# Editing a nanobody against a Beckwithbacteria acylphosphatase

The target was an acylphosphatase from Candidatus Beckwithbacteria, possibly a single domain of the full protein. Acylphosphatases are small enzymes that hydrolyze acyl phosphates.

Target sequence: MKIIVSGRIQGVGFRYWLKGKFMELGIDGKVWNNDDGTVGVEFSAGSDPSKKLLGMLKQGPPLARVDKVTILKE

The binder was a 122-residue nanobody (VHH), with this starting sequence: QVQLVESGGGVVQAGGSLRLSCAASGSSYSVGDMAWYRQAPGNVRRLVAAISRDGRTPNYEDSVRGRFTISRDNAENTVSLQMNSLKPEDTAIYYCNVILINARRGEEYISWGQGTQVTVSS

The site on the target covered a helix face (Arg15, Lys19, Phe22, Met23), the following loop (Gly26, Ile27, Asp28) and a strand (Gly29, Lys30, Val31, Trp32, Asn33). Numbering is sequential along each chain, so nanobody positions do not follow an antibody scheme.

Every structure and binding effect here was predicted by computer, not measured. Each mutant was made from, and compared with, the best design up to that point, called the parent.

## Mutant 1: Y109F

This edit removed the hydroxyl from Tyr109 in the binder's CDR3. The starting design had no reliable pose, so the tyrosine had no assignable contacts.

Predicted binding was essentially unchanged, and the parent was kept. Phe109 was modelled against the target's Gly29 and Lys30, but that placement brought no clear gain.

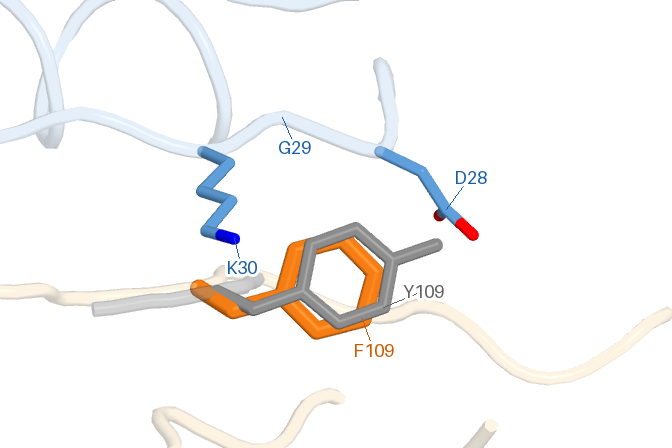
Y109F near target Asp28, Gly29 and Lys30, with the old side chain gray, the new one orange and target residues blue. Here and below, any dashes link polar atoms that lie close in one sampled model; the discussion ignores those that don't recur across predictions.

## Mutant 2: E107D

Glu107, also in CDR3 and likewise without defined contacts, was shortened to aspartate.

The calculation disfavored this mutant, and it was dropped. It also lacked a dependable pose, so no particular interaction could be blamed.

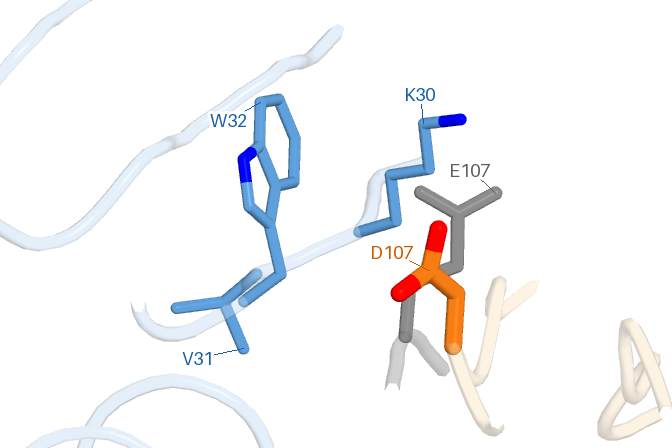
E107D with target Lys30, Val31 and Trp32.

## Mutant 3: G106Q

Gly106 in CDR3, whose partners were equally unknown, was given a glutamine side chain.

Predicted binding was stronger, and this mutant became the parent. The backbone of Gln106 hydrogen-bonded to the target's Arg15 and to the backbone of Asn33, while its side chain lay against Asn33 and hydrogen-bonded to it. An amide can both donate and accept hydrogen bonds, which suits an asparagine partner. Glutamine is also less flexible in the backbone than glycine, and both properties may have helped settle the loop along the target strand.

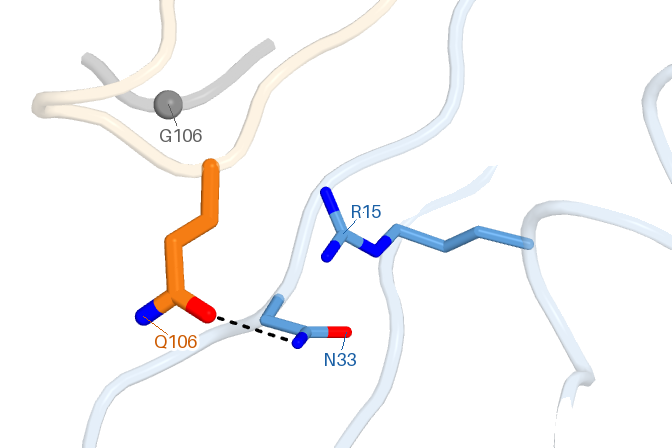
G106Q beside target Arg15 and Asn33.

## Mutant 4: E107D and E108L

Two CDR3 glutamates changed together. In the parent, Glu107 rested on the target's Lys30 and Trp32 and formed a salt bridge with Lys30. Glu108 packed against Lys19, formed a salt bridge with it, and shared a backbone hydrogen bond with Val31.

The result was a far poorer predicted binder, which was discarded. It could no longer be placed reliably on the target. Leucine cannot pair with a lysine's charge, and aspartate has less reach than glutamate, so either edit could have contributed.

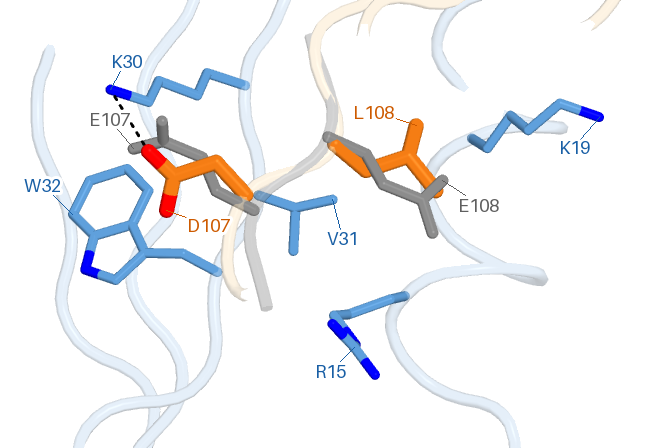
E107D and E108L with target Arg15, Lys19, Lys30, Val31 and Trp32.

## Mutant 5: N97W

Asn97, at the base of CDR3, only grazed the target's Met23. It was replaced by the much larger tryptophan.

Predicted binding came out weaker, so the parent stayed. Trp97 did pack against Met23, but the binder's Ile99 lost its own packing on that residue. The indole seems to have displaced an existing contact instead of adding to the interface.

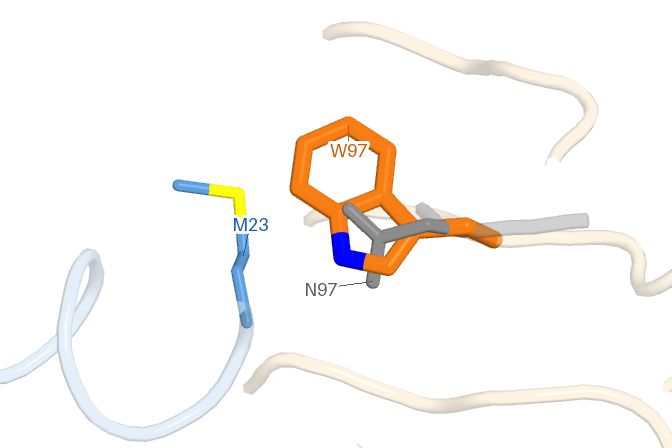
N97W next to target Met23.

## Mutant 6: E108Q

Here the binder's Glu108, which paired with the target's Lys19 and bonded to the Val31 backbone, became glutamine.

This mutant was strongly disfavored by the calculation and was not kept. No dependable pose remained. Because glutamine has nearly the shape of glutamate without its charge, this comparison pointed to the negative charge as important beside the basic helix face.

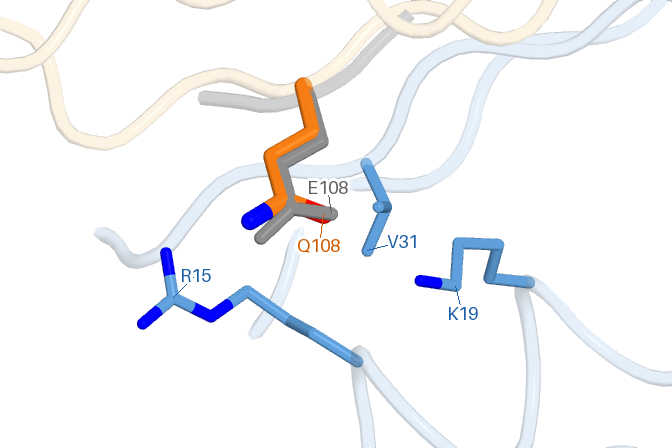
E108Q with target Arg15, Lys19 and Val31.

## Mutant 7: E108D and Y109I

The binder's Glu108, the partner of Lys19, was shortened to aspartate. Its neighbor Tyr109, which lay over the target's Gly29 and Lys30, became isoleucine.

The pair gave a better predicted binder, and both edits were carried forward. Asp108 formed a salt bridge with Arg15 in place of Lys19, while keeping the packing on Lys19 and the backbone bond to Val31. Ile109 packed against Lys30 alone. The shorter acid may have fitted the basic patch better, and beta-branched isoleucine suits an extended, strand-like backbone. The gain could not be assigned to either edit separately.

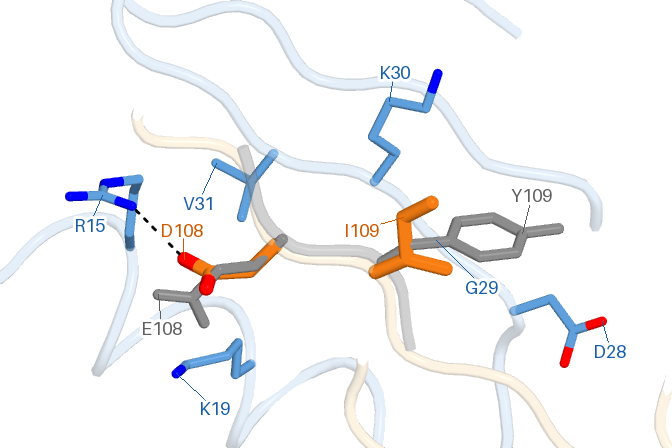
E108D and Y109I with target Arg15, Lys19 and Asp28 through Val31.

## Mutant 8: Q106G and I109L

Gln106, which engaged the target's Arg15 and Asn33, went back to glycine. Ile109, resting on Lys30, became leucine.

Predicted binding was much weaker, and the parent was retained. Gly106 kept the backbone hydrogen bonds but lost the side-chain bond and packing with Asn33, whereas Leu109 still contacted Lys30. Together with mutant 3, this suggested that the glutamine side chain mattered, although leucine may have added to the loss.

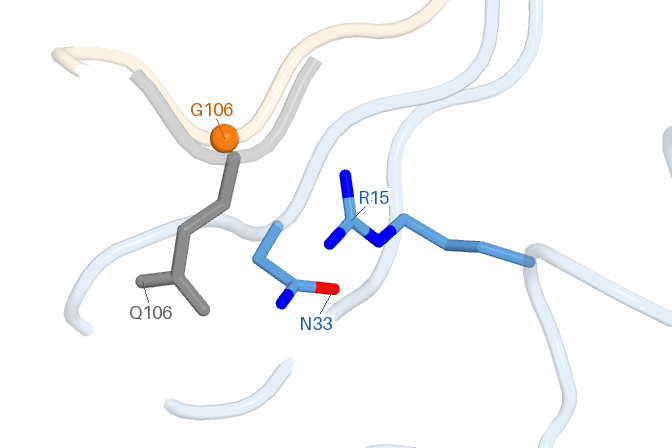
Q106G beside target Arg15 and Asn33.

## Mutant 9: S28G

Ser28 in the binder's CDR1 had no persistent contact with the target. This edit removed its side chain.

The calculation favored the mutant, making it the new parent. Gly28 made no lasting contact either, so the contacts did not explain the gain. An indirect effect on loop shape was possible.

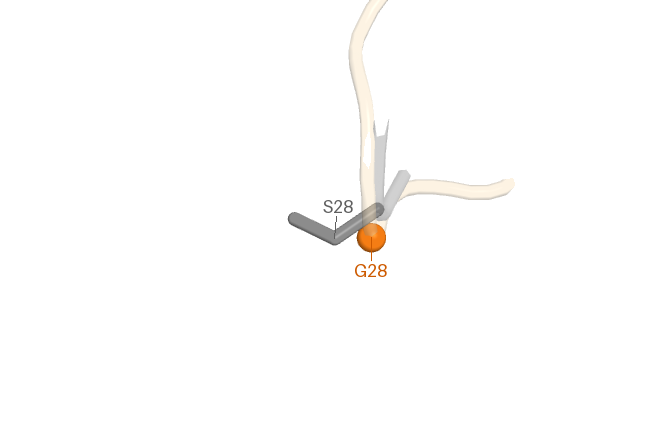
S28G, with no target residue near enough to be drawn.

## Mutant 10: D33R and I99T

The binder's Asp33 in CDR1, which had no stable target contact, became arginine. Ile99 in CDR3, which in this parent only brushed the target's Lys19, became threonine.

Together they made predicted binding stronger, and both were kept. Arg33 packed against Met23, and Thr99 lightly touched Lys19 and Met23. Arginine formed no salt bridge with the target, so any direct benefit probably came from its long side chain reaching the methionine. Neither edit was tested alone.

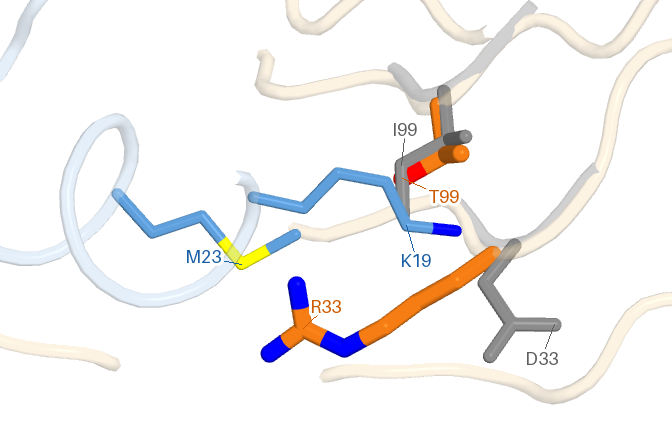
D33R and I99T with target Lys19 and Met23.

## Mutant 11: E107R and D108G

The binder's Glu107, packed on Lys30 and Trp32, became arginine. Asp108, which by now formed salt bridges with both Arg15 and Lys19 as well as its backbone bond to Val31, became glycine.

This was a much poorer predicted binder and was set aside. Its pose could not be established. The edits removed both acids and put a positive charge near Lys30, probably a bad match for so basic a surface. Glycine may also have loosened the loop.

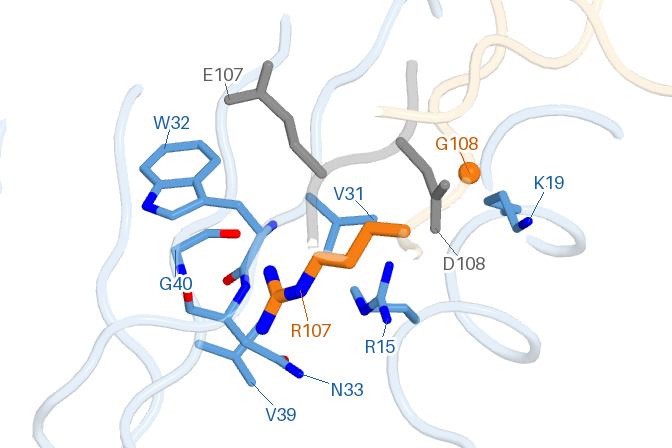
E107R and D108G laid onto the earlier design's pose, with target residues including Arg15, Lys19, Val31, Trp32 and Asn33.

## Mutant 12: S111E

Ser111 in CDR3 made only glancing contact with the target's Asp28. It was changed to glutamate.

Predicted binding weakened, and the serine stayed. Glu111 packed against Asp28, bringing like charges close together. Repulsion was the likely cost, since this end of the site is acidic, unlike the patch around Arg15 and Lys19.

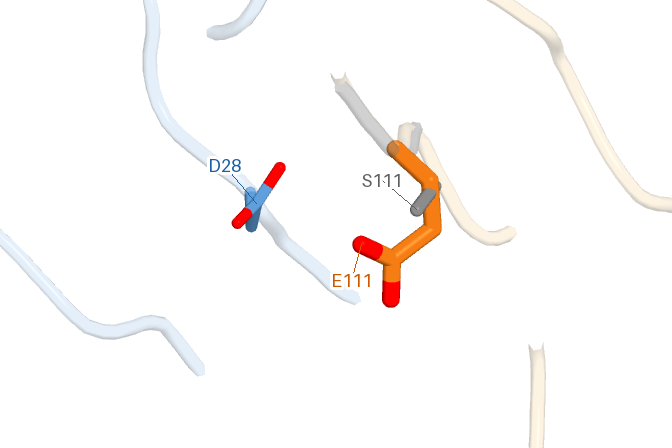
S111E next to target Asp28.

## Mutant 13: I109V and S111G

Two CDR3 side chains were trimmed. Ile109 had rested on the target's Lys30, and Ser111 had skimmed Asp28.

The calculation disfavored the combination, so neither edit was kept. Val109 and Gly111 had the same partners as before, leaving no obvious explanation in the contacts. Valine may have covered less of the lysine, or glycine may have made the segment too flexible.

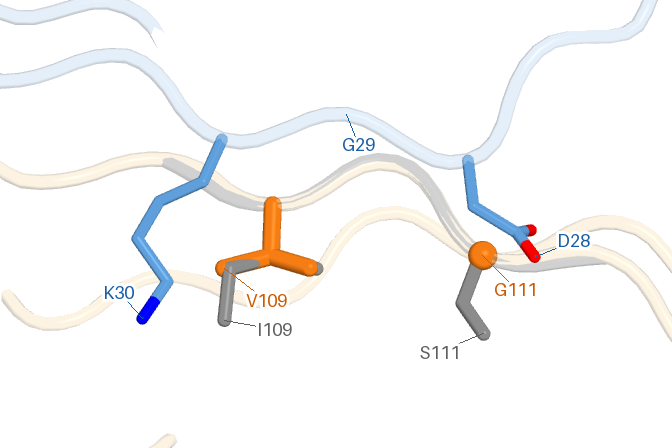
I109V and S111G with target Asp28, Gly29 and Lys30.

## Mutant 14: Y29F and I110L

Tyr29 in the binder's CDR1, which just reached the target's Lys30, became phenylalanine. Ile110 in CDR3 became leucine. The isoleucine had nestled against Lys19, Phe22 and Met23 and shared a backbone hydrogen bond with Gly29.

The mutant was a poorer predicted binder and was dropped. Phe29 had no regular target contact, while Leu110 kept all the isoleucine's partners. Elsewhere, Thr99 gained packing on Lys19 and Glu107 regained its salt bridge with Lys30, so added contacts did not guarantee improvement. Losing the tyrosine hydroxyl or the beta branch at position 110 could have been responsible.

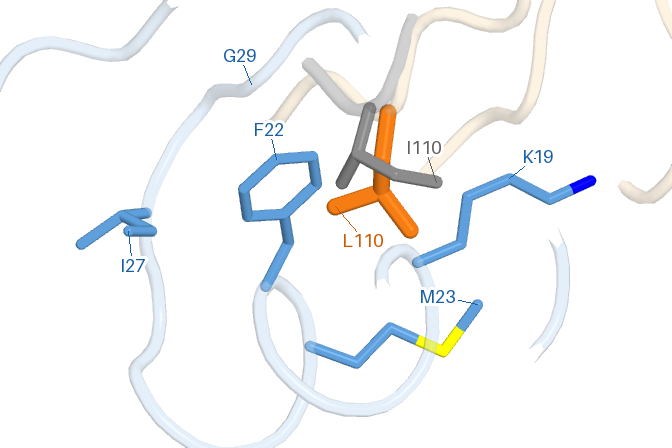
I110L among target Lys19, Phe22, Met23, Ile27 and Gly29.

## Mutant 15: I110V

This time the binder's Ile110, seated on Lys19, Phe22 and Met23, was changed alone to valine.

Predicted binding stayed about level, and the parent was kept. Val110 preserved the packing and the backbone bond to Gly29. This hydrophobic patch apparently accepted either of these beta-branched side chains.

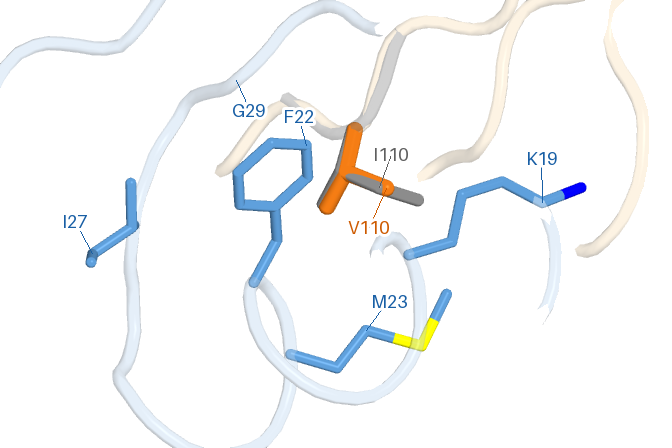
I110V among target Lys19, Phe22, Met23, Ile27 and Gly29.

## Mutant 16: D108H

The binder's Asp108, with its salt bridges to the target's Arg15 and Lys19, was replaced by histidine.

Weaker predicted binding left the parent in place. His108 hydrogen-bonded to Lys19, packed against it and kept the Val31 backbone bond, but the salt bridges were gone. A mostly neutral ring was probably only a partial substitute for an acid, in line with the other uncharged residues tried here.

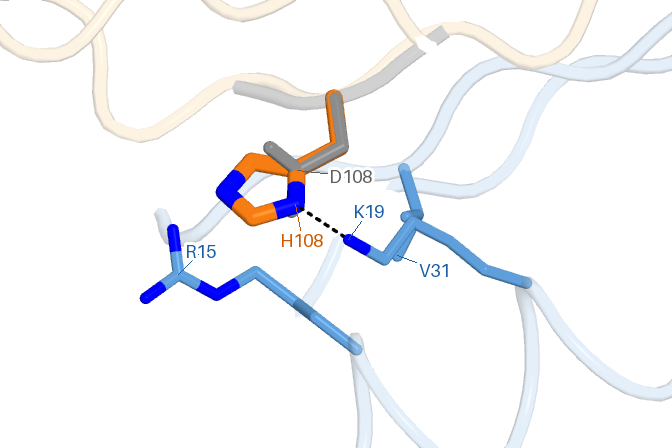
D108H with target Arg15, Lys19 and Val31.

## Mutant 17: R33Y and Q106D

The binder's Arg33, lying against Met23, became tyrosine. Gln106, hydrogen-bonded to the target's Arg15 and Asn33, became aspartate.

The calculation heavily disfavored this mutant, and it was rejected. Tyr33 still packed on Met23. Asp106 kept the backbone bonds, packed against Arg15 and Asn33 and gained a salt bridge with Arg15, but it lost the side-chain hydrogen bond to Asn33. That bond may have been worth more than the new charge pair, though the tyrosine could also have been at fault.

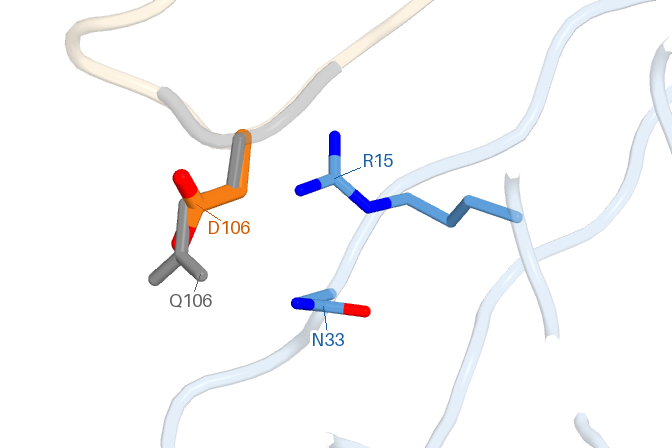
Q106D beside target Arg15 and Asn33.

## The best design

Mutant 10 was the best overall, carrying S28G, D33R, I99T, G106Q, E108D and Y109I. It was a far better predicted binder than the starting design, and its interface was modelled with confidence.

Final sequence: QVQLVESGGGVVQAGGSLRLSCAASGSGYSVGRMAWYRQAPGNVRRLVAAISRDGRTPNYEDSVRGRFTISRDNAENTVSLQMNSLKPEDTAIYYCNVTLINARRQEDIISWGQGTQVTVSS

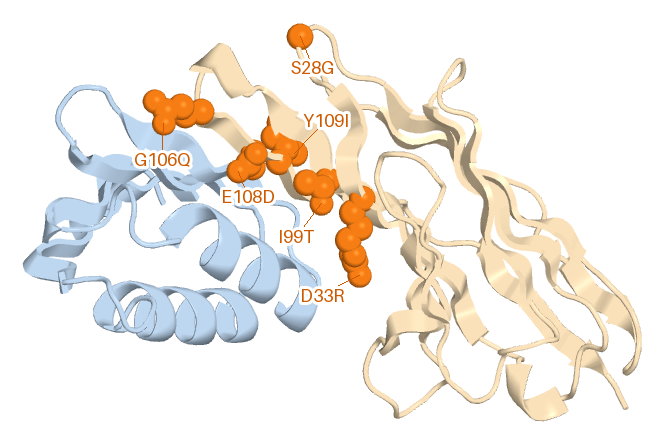
The whole final complex, with the target pale blue, the binder pale orange and side chains that differ from the start as orange spheres.

## What this target wants from a binder

The predictions favored a CDR3 running alongside the target strand, with backbone hydrogen bonds from binder positions 106, 108 and 110 to Asn33, Val31 and Gly29. Position 106 did best as glutamine, whose amide reached Asn33. Position 107 did best as glutamate over Lys30 and Trp32, and position 108 called for an acid facing Arg15 and Lys19, with aspartate in the best design.

The preferred nonpolar residues were isoleucine at 109, against Lys30, and isoleucine or valine at 110, against Lys19, Phe22 and Met23. The binder's Arg33 added packing on Met23. Framework Trp112, which was never edited, covered Met23 and the Gly26 to Asp28 loop and hydrogen-bonded to Ile27 and Asp28.

The calculations argued against removing the charge at 108, shortening the acid at 107, putting an acid at 111 beside the target's Asp28, or crowding Met23 with tryptophan at 97. Glycine or aspartate at 106 also appeared only in poorer predicted binders.